The binder covers a mostly helical surface of Stage III sporulation protein D, from the Terrabacteria group, where exposed aromatic rings sit among polar side chains. It is an antibody Fv, with heavy and light chains each numbered sequentially. Every structure and binding outcome here is computed rather than measured.

Target: MRTSIVNRVLNEAYYIITTHKTIRQIAKVFNVSKSTVHKDLHERLLEIDKNLYMEVDKILKHHIEVRHLRGGEATKKKYLKLK

Starting design: VH: QVQLVQSGAEVKKPGSSVKVSCKASGGTFSNLTISWVRQAPGQGLEWMGWIIPRVNIVNYAQKFQGRVIITADESSNTAYMELNSLKSEDTAVYYCAKIEVDDDDDKKPSYSYFLDIWGQGTMVTVSS VL: DIVLTQTPLSLPVSLGDQASISCRSSQSLQDPSGNNQLHWYLQKPGQSPKLLIYKASERFSGVPDRFSGSGSGTDFTLKISRVEAEDLGVYFCSQNLQVWLYTFGAGTKLELK

Predicted starting complex, target first:
Amino acid sequence: MRTSIVNRVLNEAYYIITTHKTIRQIAKVFNVSKSTVHKDLHERLLEIDKNLYMEVDKILKHHIEVRHLRGGEATKKKYLKLK
Amino acid sequence: QVQLVQSGAEVKKPGSSVKVSCKASGGTFSNLTISWVRQAPGQGLEWMGWIIPRVNIVNYAQKFQGRVIITADESSNTAYMELNSLKSEDTAVYYCAKIEVDDDDDKKPSYSYFLDIWGQGTMVTVSS
Amino acid sequence: DIVLTQTPLSLPVSLGDQASISCRSSQSLQDPSGNNQLHWYLQKPGQSPKLLIYKASERFSGVPDRFSGSGSGTDFTLKISRVEAEDLGVYFCSQNLQVWLYTFGAGTKLELK
């Protein structure tokens, strides 16, 4: 795996851990497609750093769980956790 | 506003260890990311590592891998940096600092990490 | 590793002068979104460093408008339009293109002639 890809994957991982942004938001910040971010954080991150992968995976699973809530509910819940 | 207060100055012998504390107040400690930076007398700044206390993820500068241990205790709102096998060149002021993320809305990319709040520094002198 | 080279290492000035400090990077600091991951800190005598400028050109909250940052890629400049006594100290550039890895320049001491 090229160093530039490793660097991008790690930057995405630390960014999501510190900000709890969604894959769509991360794709904007890093100027890549949503499918690229998904591959980075699922397949590539697991190969690079399993501990980071596990923490990122918890956040991504939480995003899936809150999709069944109204957008306002999910945003409010996230805001309260960060406080 | 978050404030970082560090433990007092220490004098150590070569081969010993030092553990510097960094107590946070005025914010939610688990939401902070704490970085450690040192400055030898008359020298520049040298990054040592950082910790995300909420998830207990630590990242060390390569130079310090194997000698530095960074920890956090959420019950006391305190981060710690322990440096082992001290040498005279480890004589420095040790700072903790809060990492801030430029957290703009979805329309404005946010990627930058910078050190916005610094502790007062802890002088560690390593001498025979 | 990314190396930051600051010039000059010492910059003697008179109060009211314009000052200009350079930081050069061994690699481009431009991220995929086009942001430059280069930040400036001031360390006044006997104090801890304080953030002045982030992302090359953005003034941090409470920083006077006489401070301005510019540049992109590998070449960056911090300017002070009119130096005041409170501006004296050591200026450091730093980069975090890789968010898990900070590096700092060696510093530029702004001091009275």

Each variant is compared with the incumbent, the best design so far, which at first is the starting design.

Heavy Arg54, in CDR-H2, hydrogen-bonds to target His20 and the Ile17 backbone, while heavy Val101, in CDR-H3, rests on target Thr19. Is heavy Arg54His with Val101Trp worth synthesizing for tighter binding?

Prediction: Probably not; binding looks unchanged. The tryptophan spreads over target Tyr15, Thr18 and Thr19 and hydrogen-bonds to Thr18, but heavy Tyr113 loses its own bond there and the histidine only grazes the target. Gains and losses may cancel.

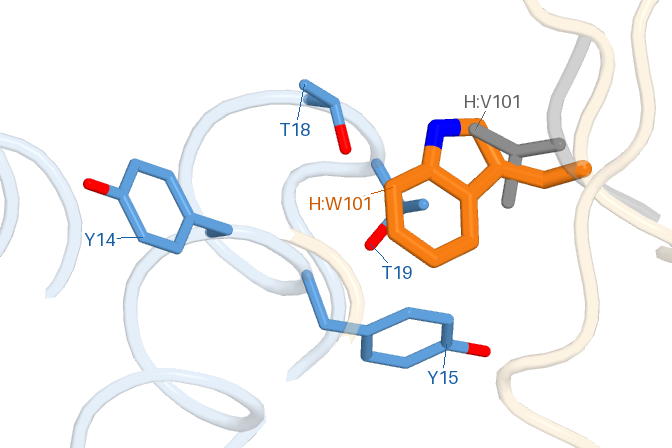
Heavy Val101Trp beside target Tyr14, Tyr15, Thr18 and Thr19, with the old side chain gray, the new one orange and the target blue. In every panel, a dashed line is a polar contact in that particular model; a bond that most other predictions lack is treated as absent in the text.

Heavy Val55, in CDR-H2, leans on target Glu55. Heavy Tyr111, in CDR-H3, lies against target Asn11, Val29 and Phe30 and hydrogen-bonds to Asn11. Is binding gained or reduced with heavy Val55Thr and Tyr111Glu?

Prediction: Sharply reduced. No reliable complex emerges. A carboxylate seems a poor substitute for a ring on this greasy patch, though the threonine may contribute.

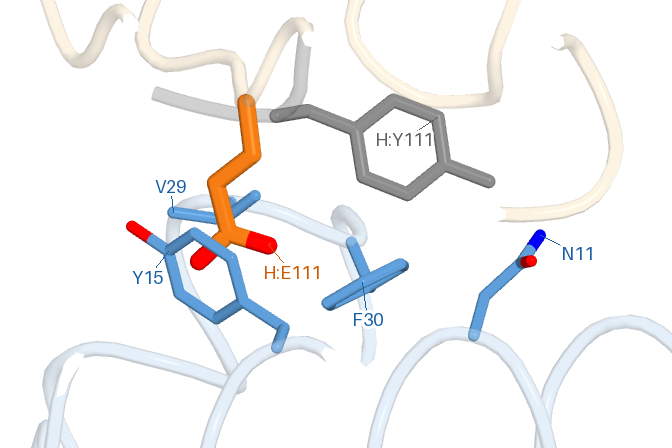
Heavy Tyr111Glu overlaid on the incumbent's pose, with target Asn11, Tyr15, Val29 and Phe30.

Heavy Asn59, in CDR-H2, just brushes target Tyr14. Does heavy Asn59His strengthen binding?

Prediction: No, binding stays about the same. Histidine makes equally faint contact, which may explain the tie, although a few interactions elsewhere drop away.

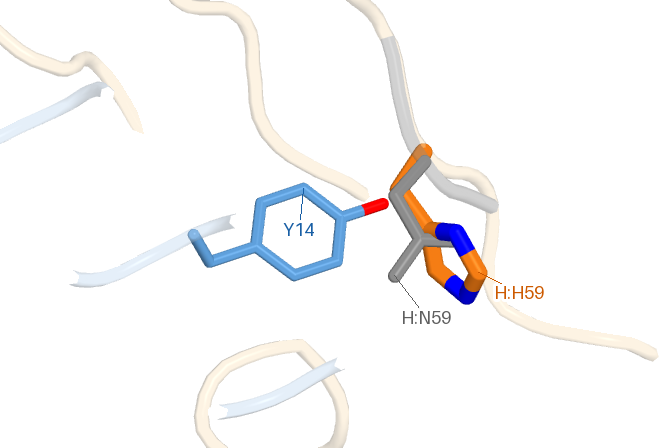
Heavy Asn59His next to target Tyr14.

Heavy Val55Phe puts a ring where the valine meets target Glu55. Does this variant bind more tightly than the incumbent?

Prediction: No; binding is weaker. The binder's placement becomes uncertain, perhaps because a bulky ring fits poorly beside the glutamate.

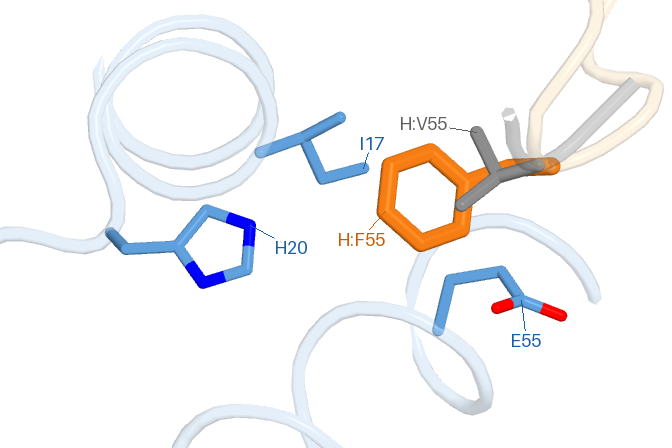
Heavy Val55Phe near target Ile17, His20 and Glu55.

Heavy Ile52, in CDR-H2, sits against target Ile17, and light Ser33, in CDR-L1, hydrogen-bonds to the backbone of target Val29. Is heavy Ile52Tyr with light Ser33Tyr worth making?

Prediction: No, it probably binds much worse. The model finds no convincing pose. Either tyrosine could crowd a spot that suits a smaller residue.

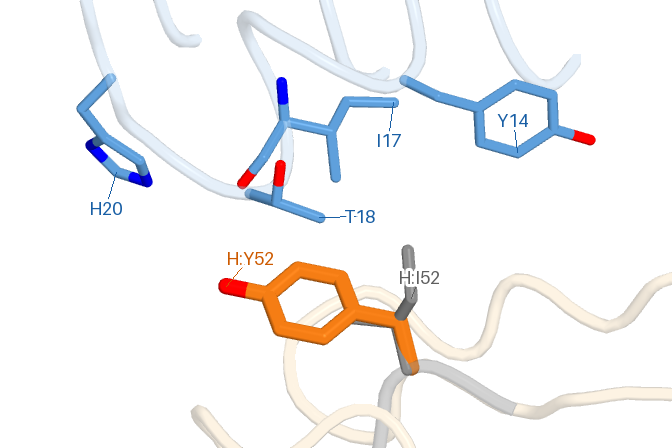
Heavy Ile52Tyr superimposed on the incumbent's pose, with target Tyr14, Ile17, Thr18 and His20.

Light Gln30 and Asn35, both in CDR-L1, have no lasting contact with the target. Do light Gln30Val and Asn35Val bring a gain or a loss in binding?

Prediction: A gain, and the pair joins the incumbent. Neither valine engages the target, and heavy Asp103 trades its salt bridge with target Lys21 for simple packing. These contacts don't explain the gain; an effect on loop shape is one possibility.

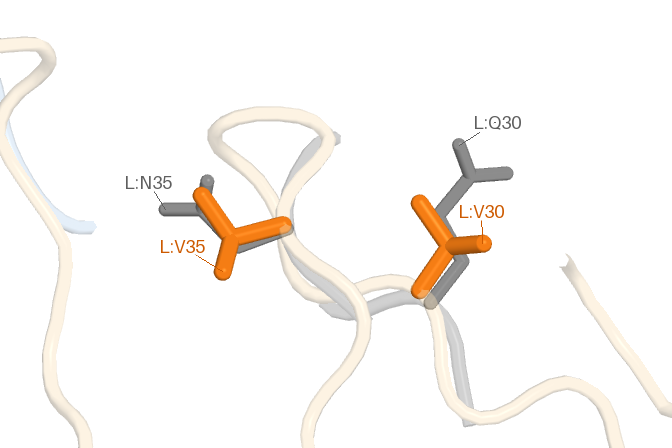
Light Gln30Val and Asn35Val, with no target residue near enough to draw.

Light Val99, in CDR-L3, touches target Tyr14 and hydrogen-bonds through its backbone to target Asn11. Does light Val99Ile strengthen binding?

Prediction: Yes, it strengthens binding, and the swap is kept. Isoleucine retains the backbone bond and nestles against target Asn11, Tyr14 and Tyr15. Its extra carbon probably fills this space better, even though heavy Tyr113 loses hydrogen bonds to the target backbone and heavy Tyr111 eases off Asn11.

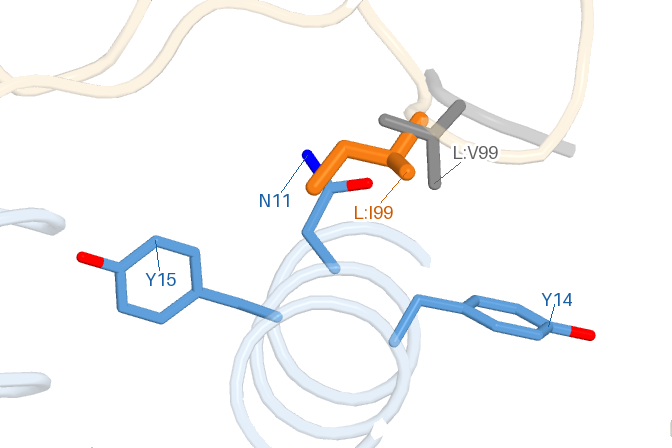
Light Val99Ile among target Asn11, Tyr14 and Tyr15.

Heavy Val101 now only skims target Thr18 and Thr19. Heavy Tyr113, also in CDR-H3, covers target Tyr15 and Thr18 and hydrogen-bonds to the latter. Does heavy Val101Asn with Tyr113Pro bind more tightly than the incumbent?

Prediction: No; binding is far weaker. The asparagine bonds to target Thr18, but the proline makes no stable contact, and packing thins elsewhere. Losing the tyrosine is the likelier cause, though the swaps aren't separated.

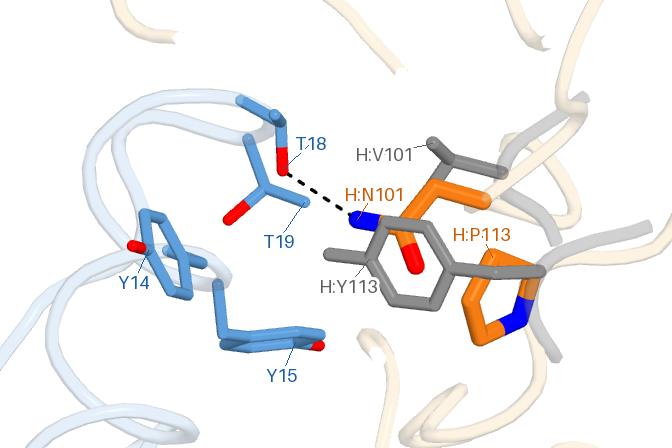
Heavy Tyr113Pro and Val101Asn with target Tyr14, Tyr15, Thr18 and Thr19.

Heavy Pro109, in CDR-H3, rests on target Lys28 and Val29, while heavy Tyr113 holds target Tyr15 and Thr18. Is heavy Pro109Asp with Tyr113Phe worth synthesizing?

Prediction: No, it probably binds far worse. No dependable pose is found. Phenylalanine lacks the hydroxyl for hydrogen bonding, and aspartate gives up proline's rigidity and nonpolar surface; either could matter.

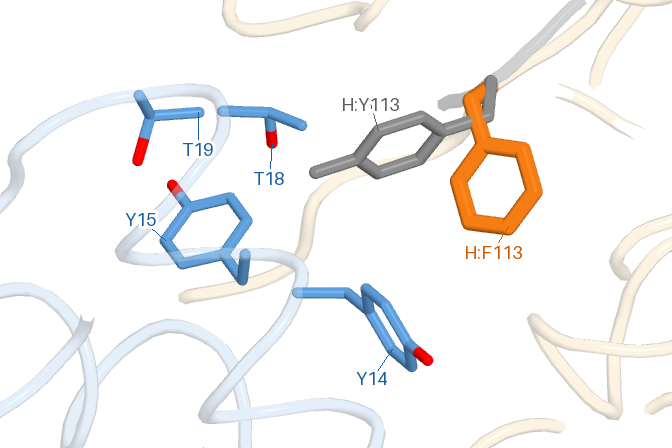
Heavy Tyr113Phe laid onto the incumbent's pose, with target Tyr14, Tyr15, Thr18 and Thr19.

Heavy Arg54 hydrogen-bonds to the backbone of target Ile17, and heavy Tyr113 still lies over target Tyr15 and Thr18. Is binding gained or reduced with heavy Arg54Gly and Tyr113Arg?

Prediction: Greatly reduced. The binder has no well-defined position. Glycine removes a hydrogen-bonding side chain, and a flexible, charged arginine probably cannot reproduce the tyrosine's fit.

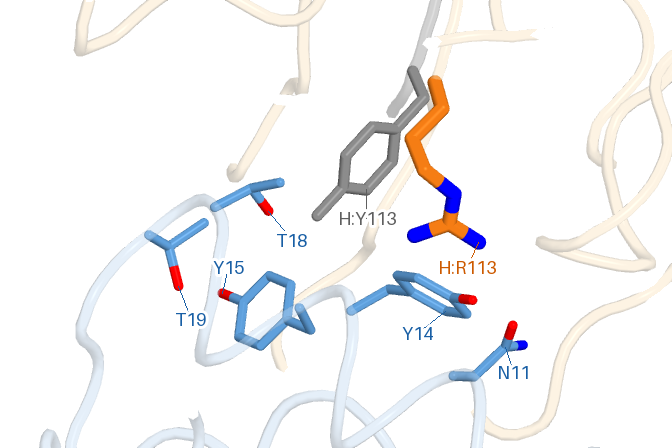
Heavy Tyr113Arg overlaid on the incumbent's pose, with target Asn11, Tyr14, Tyr15, Thr18 and Thr19.

Heavy Tyr111 presses on target Tyr15, Val29 and Phe30, and the backbone of light Leu97, in CDR-L3, hydrogen-bonds to target Asn11. Does heavy Tyr111Leu with light Leu97Arg strengthen binding?

Prediction: No, binding gets much weaker. The modelled complex is unreliable. The patch may need an aromatic ring specifically, or the arginine may unsettle CDR-L3.

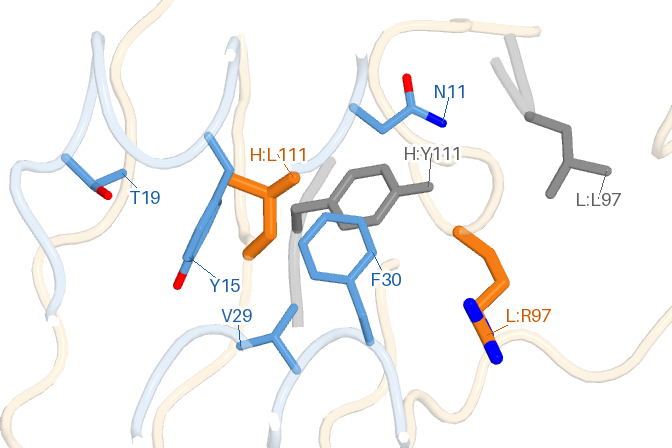
Heavy Tyr111Leu and light Leu97Arg with target Asn11, Tyr15, Thr19, Val29 and Phe30.

Heavy Val55 contacts target Glu55. Light Pro32, in CDR-L1, sits on target Phe30 and makes a backbone hydrogen bond to target Asn31. Does heavy Val55Ser with light Pro32Gly bind more tightly than the incumbent?

Prediction: Yes, it binds more tightly, and both swaps carry forward. The serine merely brushes target Ile17 and Glu55, the glycine grazes Phe30 and Asn31, and light Trp100 comes off target Asn7. Lost contacts don't account for an improvement, but smaller residues might let the loops settle more comfortably.

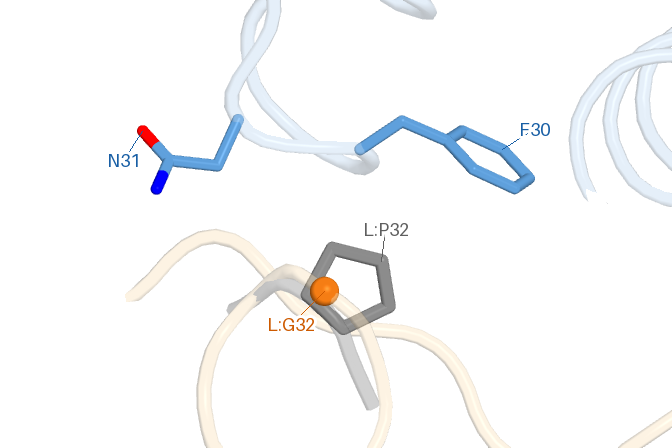
Light Pro32Gly beside target Phe30 and Asn31.

Heavy Val101 rests on target Thr19, while heavy Lys107, further along CDR-H3, makes no consistent contact. Is heavy Val101Ile with Lys107Asp worth making?

Prediction: No, it probably binds worse. Isoleucine reaches both target Thr18 and Thr19, and light Trp100 regains target Asn7, but heavy Asp105 loses its hold on target Gln25. The new aspartate stays off the target and may distort an already acidic loop.

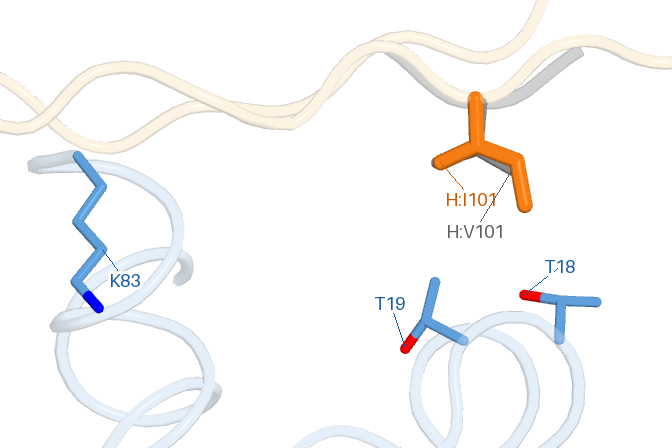
Heavy Val101Ile near target Thr18, Thr19 and Lys83.

Heavy Glu100 has no steady partner on the target, and its neighbor Val101 touches target Thr19. Is binding gained or reduced with heavy Glu100Lys and Val101Ile?

Prediction: Neither; it's unchanged. The lysine finds no partner, and isoleucine again spans target Thr18 and Thr19. This hints that the isoleucine is neutral and that Lys107Asp caused the previous drop, although neither appears alone.

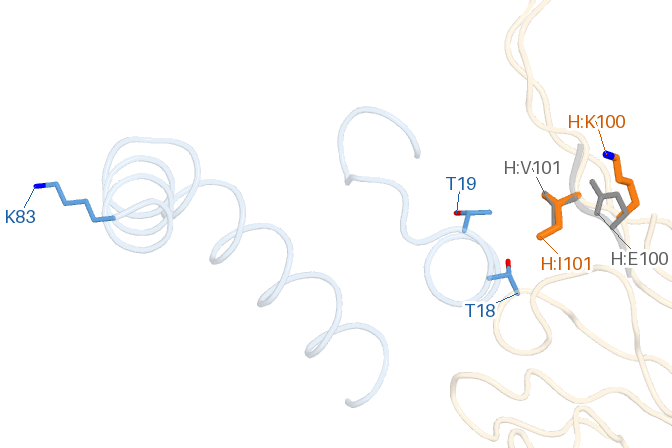
Heavy Val101Ile and Glu100Lys with target Thr18, Thr19 and Lys83.

Heavy Thr28, in CDR-H1, stays off the target, while heavy Asn59 now lies against target Tyr14 and hydrogen-bonds to it. Does heavy Thr28Ser with Asn59Asp strengthen binding?

Prediction: No, binding gets far weaker. No trustworthy pose remains. Since neutral histidine appears tolerable at heavy position 59 in the starting design, a negative charge beside the tyrosine is a plausible culprit, but the serine isn't ruled out.

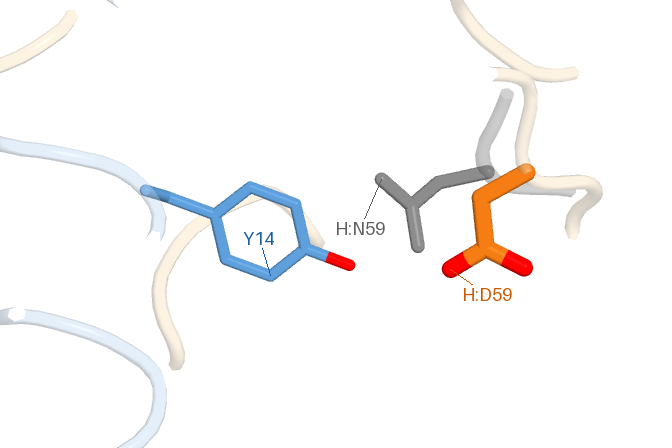
Heavy Asn59Asp superimposed on the incumbent's pose, with target Tyr14.

Heavy Asn56 and Val58, in CDR-H2, make no sustained contact with the target. Does heavy Asn56Asp with Val58Thr bind more tightly than the incumbent?

Prediction: No, binding is essentially unchanged. Both replacements also stay off the target, and their similar shapes probably leave the loop undisturbed.

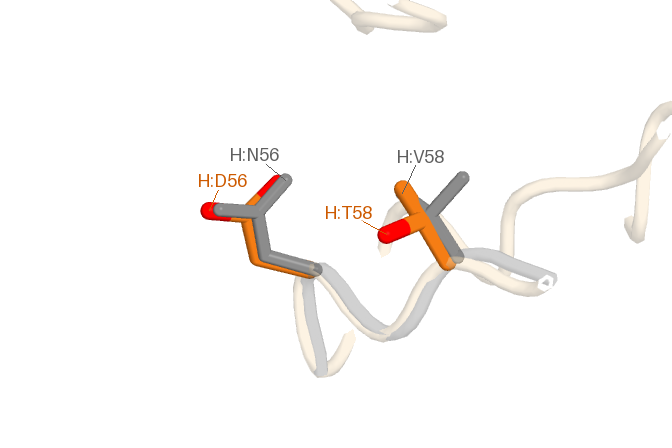
Heavy Asn56Asp and Val58Thr, with no target residue close enough to show.

The best design overall carries heavy Val55Ser and light Gln30Val, Pro32Gly, Asn35Val and Val99Ile. It is predicted to bind far better than the starting design, with a confidently modelled interface.

Final design: VH: QVQLVQSGAEVKKPGSSVKVSCKASGGTFSNLTISWVRQAPGQGLEWMGWIIPRSNIVNYAQKFQGRVIITADESSNTAYMELNSLKSEDTAVYYCAKIEVDDDDDKKPSYSYFLDIWGQGTMVTVSS VL: DIVLTQTPLSLPVSLGDQASISCRSSQSLVDGSGVNQLHWYLQKPGQSPKLLIYKASERFSGVPDRFSGSGSGTDFTLKISRVEAEDLGVYFCSQNLQIWLYTFGAGTKLELK

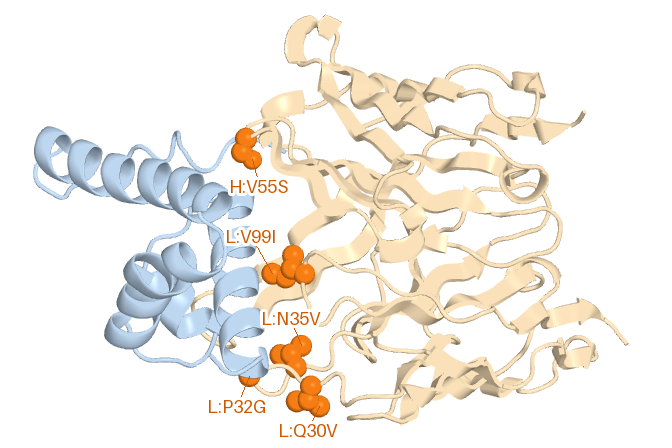
The whole final complex, with the target pale blue, the binder pale orange and side chains that differ from the start as orange spheres.

The predictions favor aromatic and aliphatic cover over the target helix bearing Asn11, Tyr14, Tyr15 and Thr18. Keep heavy Tyr111 on target Tyr15, Val29 and Phe30, and heavy Tyr113 on Tyr15 and Thr18. Every variant replacing either fares far worse, though always with a second swap. Heavy Trp50 and light Trp100 cover target Tyr14, and heavy Ile52 and Ile57 add nonpolar contact nearby. Isoleucine at light position 99 is the only gain traced to a single swap.

Polar contacts complete the modelled interface. The backbones of light Leu97 and Ile99 bond to target Asn11, light Ser33 to the target Val29 backbone, heavy Arg54 to target His20 and heavy Asn59 to target Tyr14. Heavy Asp103 and Asp105 form salt bridges with target Lys21.

At the edges, the predictions favor small residues at heavy 55 and light 32 as a pair, and valines at light 30 and 35 as another, while extra bulk at heavy 101 brings no evident benefit. They argue against phenylalanine at heavy 55 and, less certainly, against tyrosine at heavy 52 or light 33, arginine at light 97, and aspartate at heavy 59, 107 or 109.